Reshaping an antibody against a Sphingobium HPt domain

The surface this antibody covers is mostly helical, a mix of charged and nonpolar side chains on an HPt domain-containing protein from an unclassified Sphingobium. Every structure and outcome here is a computer prediction, and none has been measured.

The target sequence: MTGVDVRLEQLRLRFLARCQADLVNIRNPSLPMEDLQKIAHRIAGMAGTVGLGTLGDAAFALDQEFRHGKEGHAAQRVLAERFADALEITLERHSPKA

The starting antibody Fv: VH: QVQLQESGPGLVKPSETLSLTCTVSGGSISGDLTDWGWIRQPPGKGLEWIGSINSDGNADYNPSLKSRVTISVDTSKNQFSLKMNSMTAADTAVYYCAREGWLEVEGPLIEVFFAFDYWGQGTLVTVSS VL: QSALTQPPSVSGAPGQRVAISCTGSSANIGPANDLHWYQQLPRTAPKLLIYGDSNRPSGVPDRFSGSQSGTSASLVITGLQPEDEADYFCQSFDTNLGRTVFGTGTKVTVL

Modelled complex:
Amino acid sequence: MTGVDVRLEQLRLRFLARCQADLVNIRNPSLPMEDLQKIAHRIAGMAGTVGLGTLGDAAFALDQEFRHGKEGHAAQRVLAERFADALEITLERHSPKA
Amino acid sequence: QVQLQESGPGLVKPSETLSLTCTVSGGSISGDLTDWGWIRQPPGKGLEWIGSINSDGNADYNPSLKSRVTISVDTSKNQFSLKMNSMTAADTAVYYCAREGWLEVEGPLIEVFFAFDYWGQGTLVTVSS
Amino acid sequence: QSALTQPPSVSGAPGQRVAISCTGSSANIGPANDLHWYQQLPRTAPKLLIYGDSNRPSGVPDRFSGSQSGTSASLVITGLQPEDEADYFCQSFDTNLGRTVFGTGTKVTVL
Repeated sequence: MTGVDVRLEQLRLRFLARCQADLVNIRNPSLPMEDLQKIAHRIAGMAGTVGLGTLGDAAFALDQEFRHGKEGHAAQRVLAERFADALEITLERHSPKA
Repeated sequence: QVQLQESGPGLVKPSETLSLTCTVSGGSISGDLTDWGWIRQPPGKGLEWIGSINSDGNADYNPSLKSRVTISVDTSKNQFSLKMNSMTAADTAVYYCAREGWLEVEGPLIEVFFAFDYWGQGTLVTVSS
Repeated sequence: QSALTQPPSVSGAPGQRVAISCTGSSANIGPANDLHWYQQLPRTAPKLLIYGDSNRPSGVPDRFSGSQSGTSASLVITGLQPEDEADYFCQSFDTNLGRTVFGTGTKVTVL
């Protein structure tokens, strides 16, 4: 049986499919901040494991700002935009072509 | 609706190979992101994941069983199979096939999860002389 | 050894509340590791009861609820009924091992 790399590809595909729904949610202007935090927290926990470290870093930064909130709402908005952009770029890079 | 049915012998002699087939109906085994799993349960005991396979034939196995287990898929027959070598009395169990499928939650948020949402009825395999 | 530990049994009288714990590690219970629960009625196949920590499939009564905190998860049954007598298993994906893990199982007895 092949090593960890083959299993991580399967795991990454499932993670990215879930991220498709996450991007739709994040782009909804009515999304409550607590739901955005939940999404960021979940992605921060998994993205590094599946080899998506840049996405993971953006999610982690937003999650930490929500949890430790020293810089306030302006920082949350900047980090949320960076997170959404990182997520969109990641999905575009790994989307199957039509 | 998707249905799964295990088939194969109910009695296997020690040291011989178990061969089971799961037939999927009401849906196609050829789907992205879906895994097809084998799970067993010794009488009166818990569930043990044996392994899973996707429609591309990429399988993953429980390390404690990996040396003697092979899972395969035949998309043309809409089936996947389990072979387990060197059976012993400790392998006596009910063997289940199951689908690990995509689940969406409707609501203000769109959430997606993967869980074993369809199970076969199970087949008892006894290892005895 | 199972990576997800559950009490072997819990019991309650009809109408009471019971809770079943599922204890793991940061590799299998956490923000990236959604946890599922399965009900196995006597002599039947397991059935998905709760998925993604707290979601109920169609047909599962709202007296079943799930939650997750830290490296533990909980299934709560309120208004316990005789038909709830069954085995209950948690299940997650372990990110260190890259595979599916089932909990040790809990037998619920209705007194």

Antibody residues carry H: for the heavy chain or L: for the light chain, numbered sequentially along each, while target residues have no prefix. Each trial makes a pair of script-chosen replacements in the template, meaning the best design up to that point, and is compared against it.

1. What do H:E100D and H:L109S do in CDR-H3? Prediction: a poorer binder, so the template stays. H:E100 forms a salt bridge with R14, and H:L109 rests against N25 and D35. Aspartate keeps the charge but shortens the reach, while serine offers little nonpolar surface. Either could matter, but the variant cannot be placed reliably on the target, so its contacts are unknown.

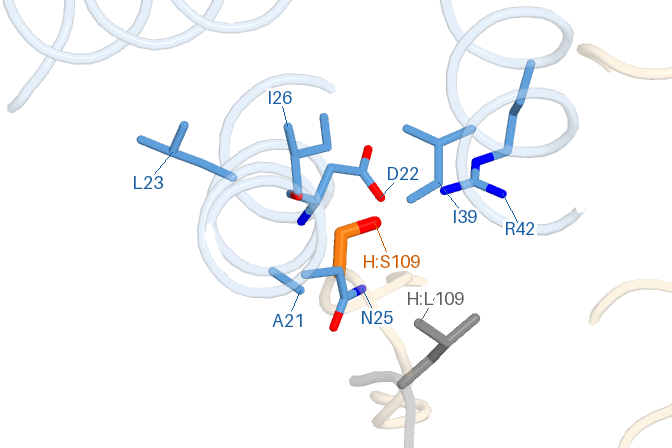
H:L109S overlaid on the template's pose near N25, I39 and R42, with the old side chain gray, the new one orange and target residues blue. Throughout, dashed lines are the polar contacts of just the one model drawn; the text goes by what most predictions agree on, which may be fewer bonds.

2. How does the design fare with H:Y61F in CDR-H2 and H:E100G in CDR-H3? Prediction: it ranks worse, and both are dropped. The variant's pose is uncertain. H:Y61 has no consistent contact with the target to lose, whereas glycine at H:100 removes the carboxylate that pairs with R14. That makes the glycine the likelier cause.

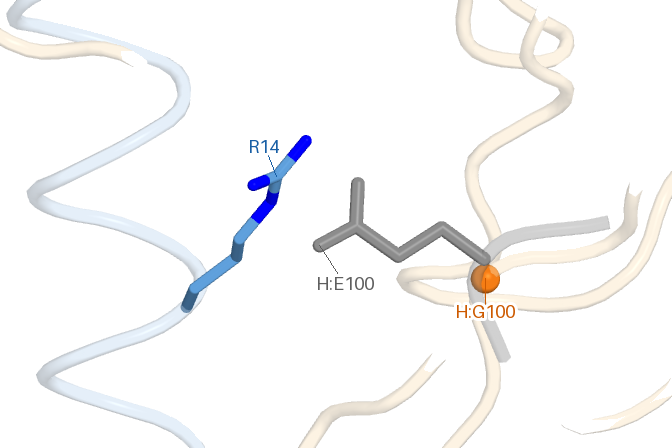
H:E100G shown with target R14.

3. What happens with aromatic rings in CDR-H3, through H:I110W and H:V112Y? Prediction: the modelled interaction gets weaker, and the template stands. H:I110 lies against A21 and V24, and H:V112 against R18, with their backbones hydrogen bonding to N25 and R18 respectively. Large rings may crowd this close approach, though there is no dependable pose to confirm it.

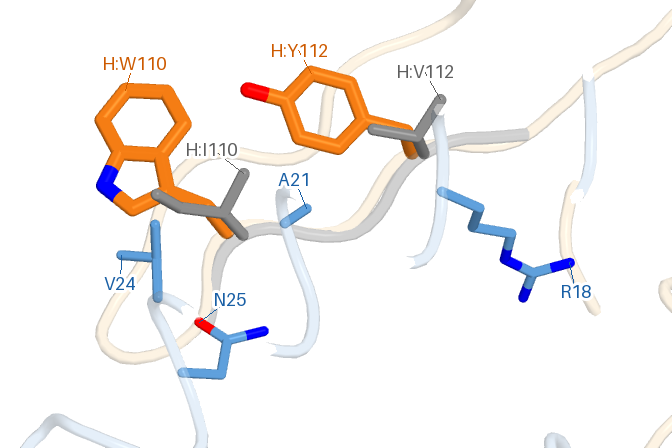
H:I110W and H:V112Y beside R18, A21, V24 and N25.

4. What comes of H:D35E in CDR-H1 with L:G98L in CDR-L3? Prediction: a gain, and this becomes the template. H:D35 forms salt bridges with R7 and R14; the longer glutamate keeps the one to R7 and still leans on R14. L:G98 offers a backbone hydrogen bond to R7, which gives way to leucine's contact with L11. Covering that nonpolar residue plausibly outweighs the lost polar links, although neither replacement is tested alone.

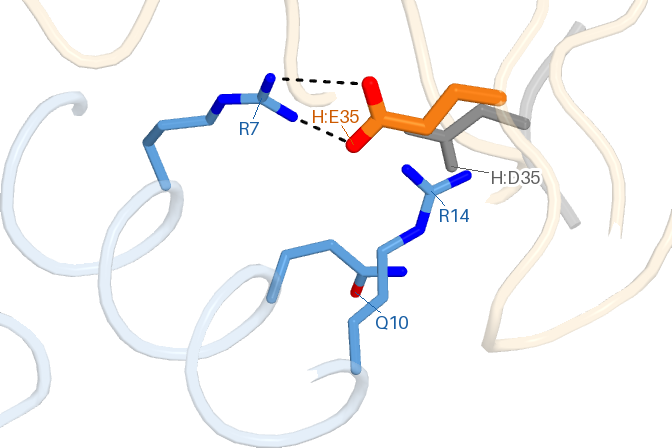
H:D35E among R7, Q10 and R14.

5. Where do H:S55Y in CDR-H2 and H:I110P in CDR-H3 lead? Prediction: a large loss, so neither is kept. No trustworthy pose emerges. H:S55 makes no lasting target contact, but H:I110 meets A21 and V24 and bonds to N25 through its backbone. Proline restricts the backbone and has no amide hydrogen to donate, so it may disrupt this arrangement.

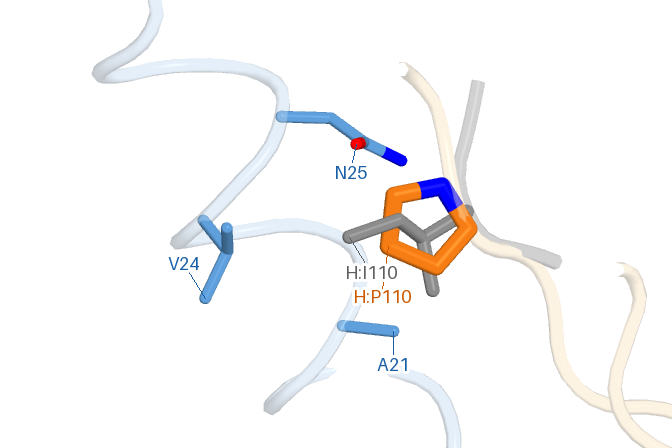
H:I110P with A21, V24 and N25.

6. What is the effect of H:D60E in CDR-H2 and L:D34Y in CDR-L1? Prediction: about level with the template, which is retained. Glutamate at H:60 preserves the contact and salt bridge with R7. Tyrosine at L:34 gives up a salt bridge to R18, but lies against R18 and R42 and hydrogen bonds to R42. Arginine can pair with rings as well as acids, so the exchange may be roughly even.

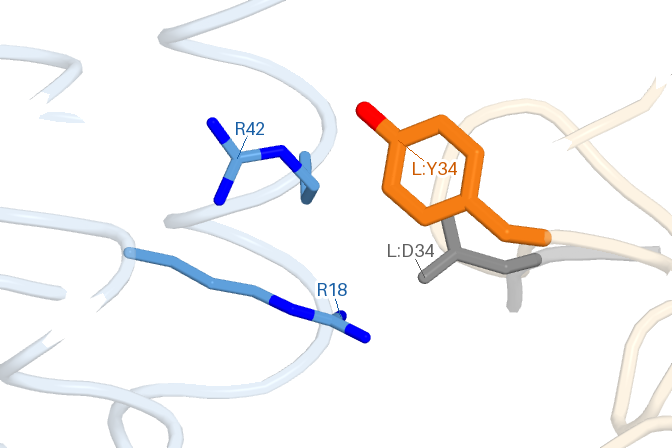
L:D34Y with R18 and R42.

7. How about H:D60N in CDR-H2 together with H:E111Y in CDR-H3? Prediction: a better binder, and both carry forward. Asparagine still touches R7 but loses the salt bridge. H:E111 only grazes K38, whereas tyrosine settles against target D35 and hydrogen bonds to it, and nearby H:L109 gains contact with N28 and L31. Swapping an acid for a hydrogen bond donor near D35 is a plausible source of the gain.

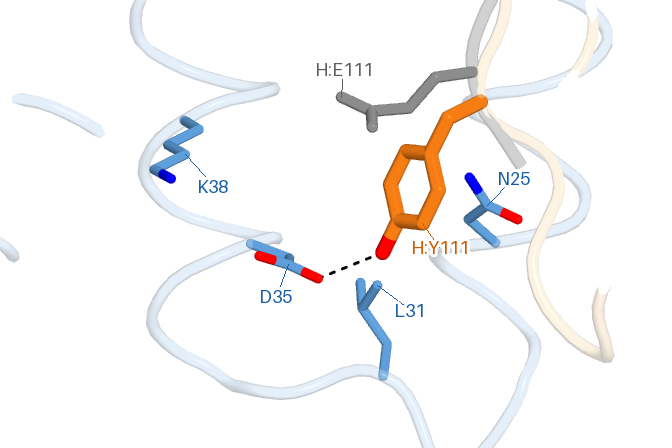
H:E111Y near N25, L31, D35 and K38.

8. What follows from H:Y111E in CDR-H3 and L:P31A in CDR-L1? Prediction: the variant scores below the template and is set aside. Alanine touches H41 just as proline does. The restored glutamate, however, loses tyrosine's hold on D35, and H:L109 shifts from N28 and L31 toward D35. This points to the tyrosine as useful, though losing proline's stiffness could also contribute.

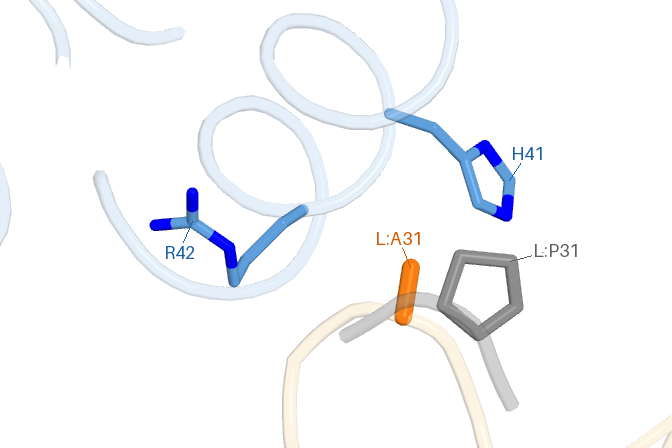
L:P31A next to H41 and R42.

9. How does CDR-H3 respond to H:E100Q and H:P108L? Prediction: the modelled interaction gets much weaker, leaving the template in place. In the template, H:E100 holds R14 by a salt bridge and a backbone hydrogen bond, and the backbone of H:P108 bonds to N28. Glutamine keeps the size without the charge, and leucine may loosen the loop. The variant's placement is too uncertain to separate these explanations.

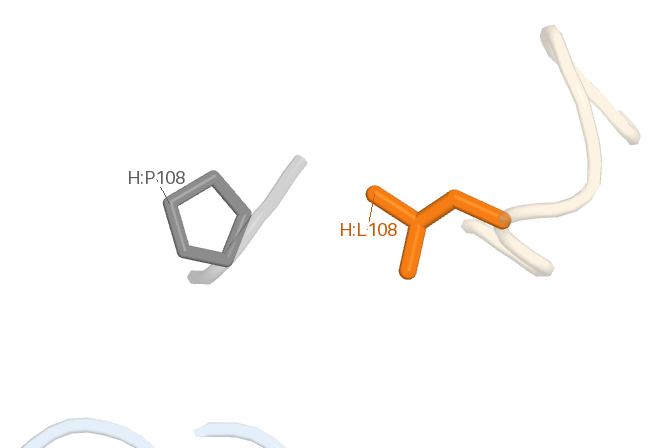
H:P108L overlaid on the template's pose, with no target residue near enough to draw.

10. What results from H:L33G in CDR-H1 alongside H:Y111E in CDR-H3? Prediction: a far poorer binder, and it is discarded. H:L33 covers L13 and A17 and makes a backbone hydrogen bond to R14; glycine keeps none of this. H:E100 also loses its backbone bond to R14, and H:111 again lets go of D35. Trial 8 shares H:Y111E and falls less, suggesting that removing the leucine is costly.

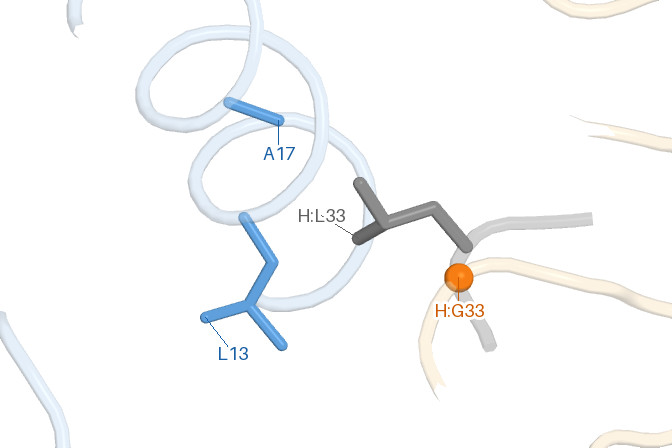
H:L33G with L13 and A17.

11. What do H:V112P and H:F114L bring to CDR-H3? Prediction: a steep loss, so the template is unchanged. H:V112 touches R18 and bonds to it through the backbone, while the ring of H:F114 lies against both R14 and R18. Proline could disturb that backbone geometry, and leucine lacks a flat face for the arginines. Both remain inferences, since the variant finds no convincing pose.

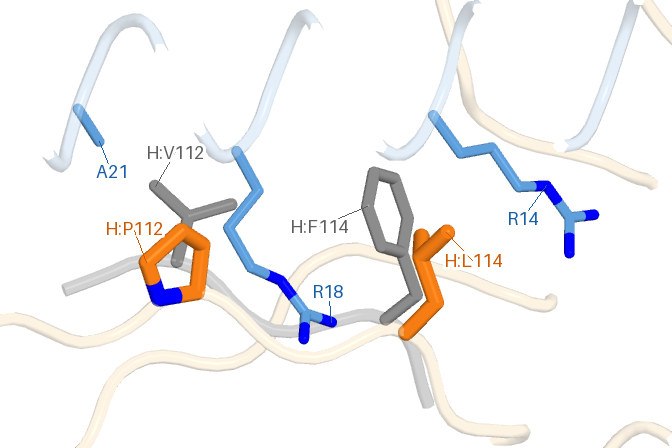
H:V112P and H:F114L near R14, R18 and A21.

12. How do H:Y111M and H:F113Y, also in CDR-H3, compare? Prediction: they rank worse and are not adopted. H:113 only brushes R18 with either ring. Methionine fails to keep tyrosine's contact and hydrogen bond with D35, and H:L109 trades N28 for D35. A long nonpolar side chain seems an inadequate substitute for a ring bearing a hydroxyl.

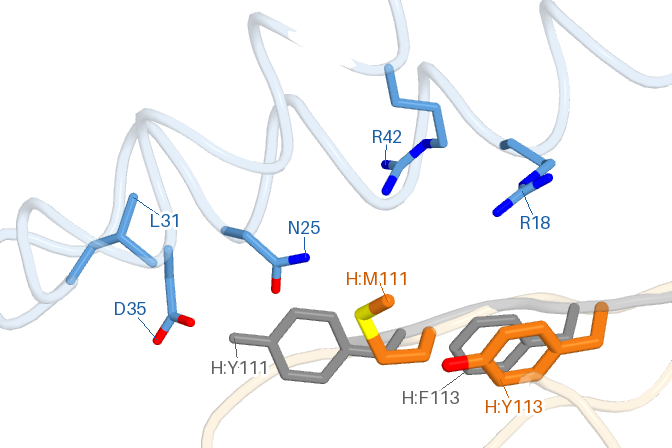
H:Y111M and H:F113Y with R18, N25, L31, D35 and R42.

13. What changes with L:D34T in CDR-L1 and L:T95P in CDR-L3? Prediction: a loss, and the template holds. Threonine at L:34 gives up the salt bridge and scarcely reaches R18, without the compensating contacts tyrosine makes in trial 6. Proline at L:95 still meets M46, but neighbouring L:L98 slips from L11 to L8, and H:K66 comes near the like-charged R7. Any of these could contribute.

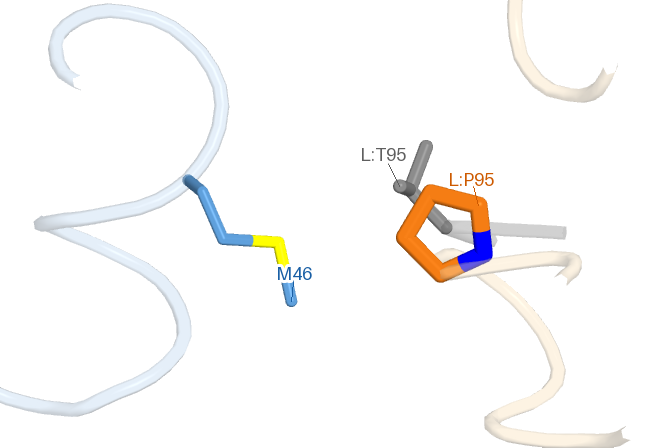
L:T95P beside M46.

14. What about glycines, with L:A32G in CDR-L1 and L:R99G in CDR-L3? Prediction: the modelled interaction gets stronger, making this the new template. Neither position does much directly. L:32 goes from skimming H41 and R42 to skimming R42 and M46, and L:99 goes from no regular contact to a faint one with R7. Elsewhere, H:Y111 gains I39, L:L98 gains R7, and H:L109 exchanges N28 for D35. Added flexibility, or less positive charge near R7, may help the loops settle.

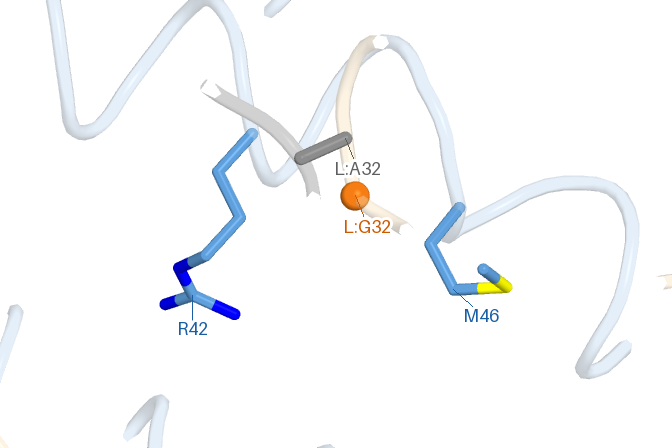
L:A32G near R42 and M46.

15. What do L:F93L and L:T95I achieve in CDR-L3? Prediction: essentially no change, so the template remains. Phenylalanine at L:93 spans L11 and M46, while leucine keeps only L11. Isoleucine at L:95 retains threonine's contact with M46 and adds T49. Nonpolar coverage lost at one position may be made up at the other.

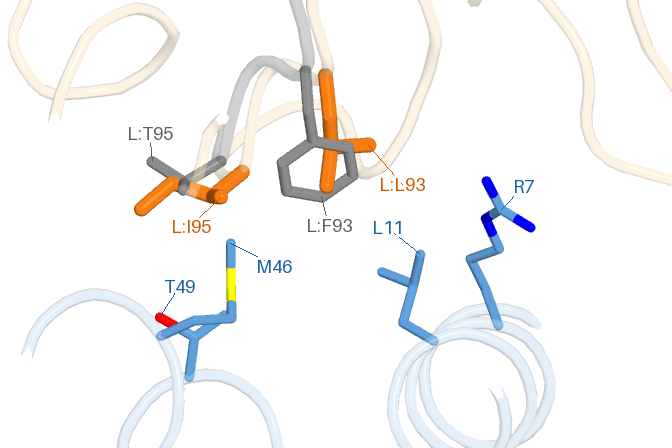
L:F93L and L:T95I among R7, L11, M46 and T49.

16. What is the result of H:F114L in CDR-H3 with L:G32T in CDR-L1? Prediction: it scores far below the template and is rejected. Leucine keeps R14 but loses R18, and threonine presses against R42 and G45 where glycine makes only light contact. Both H:L33 and H:E100 lose their backbone bonds to R14, although H:E35 gains a salt bridge to it. H:F114L also appears in the large loss of trial 11, which casts suspicion on it without isolating it.

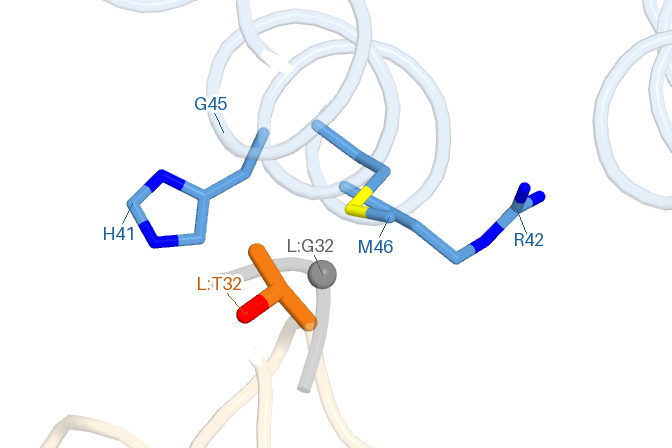
L:G32T with H41, R42, G45 and M46.

17. How do H:L109I in CDR-H3 and L:T95S in CDR-L3 turn out? Prediction: roughly a tie, and the template is kept. Isoleucine retains L31 and D35 while swapping N25 for P32, and H:I110 loses V24. Serine only skims M46 and T49, where threonine sits against M46. These positions appear to tolerate conservative changes.

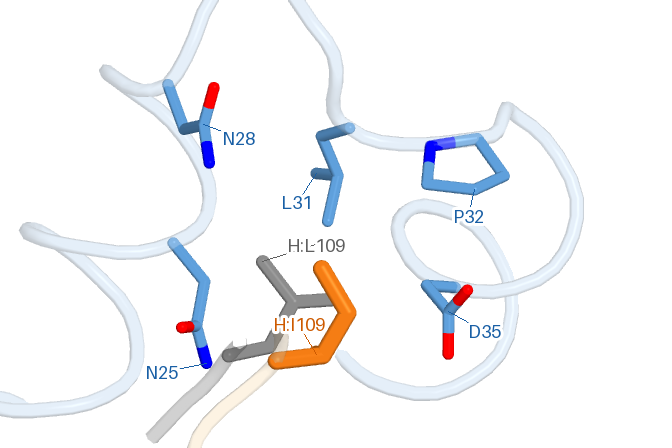
H:L109I among N25, N28, L31, P32 and D35.

The best design overall comes from trial 14 and carries H:D35E, H:D60N, H:E111Y, L:A32G, L:G98L and L:R99G. It is a far better predicted binder than the starting antibody, and its interface is modelled with confidence.

Its sequence: VH: QVQLQESGPGLVKPSETLSLTCTVSGGSISGDLTEWGWIRQPPGKGLEWIGSINSDGNANYNPSLKSRVTISVDTSKNQFSLKMNSMTAADTAVYYCAREGWLEVEGPLIYVFFAFDYWGQGTLVTVSS VL: QSALTQPPSVSGAPGQRVAISCTGSSANIGPGNDLHWYQQLPRTAPKLLIYGDSNRPSGVPDRFSGSQSGTSASLVITGLQPEDEADYFCQSFDTNLLGTVFGTGTKVTVL

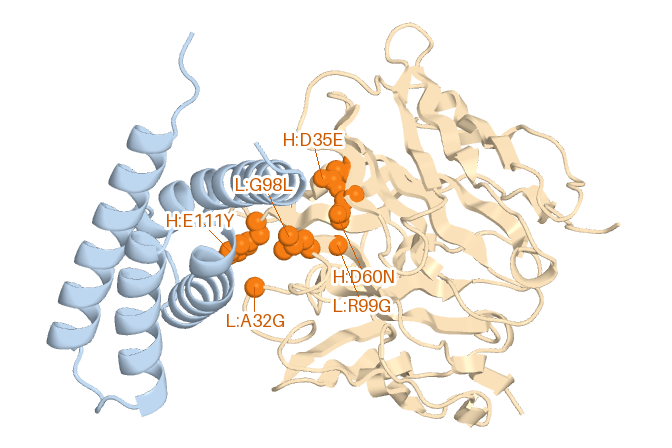
The final complex, with the target pale blue, the binder pale orange and side chains that differ from the start as orange spheres.

So what does this target want? With the caveat that every replacement is tested in a pair, the predictions favor a close fit around R14 and R18. That means glutamate at H:100 for the salt bridge to R14, phenylalanine at H:114 against both arginines, and leucine at H:33 over L13 and R14. L:34 can meet R18 with aspartate or, apparently, tyrosine. At R7, glutamate at H:35 supplies a salt bridge, and H:60 can be neutral.

Further along CDR-H3, the predictions favor branched nonpolar residues at H:109, H:110 and H:112, with the backbone bonds to N25 and R18 intact, and tyrosine at H:111 facing D35 and I39. On the light chain, they favor leucine at L:98 and a nonpolar L:93 over L11, with glycines at L:32 and L:99. L:95, beside M46, looks more forgiving.

The changes to avoid are those that accompany predicted losses: shortening or neutralizing H:E100, putting proline or large rings at H:110 or H:112, removing the ring from H:111 or H:114, and stripping the side chain from H:33.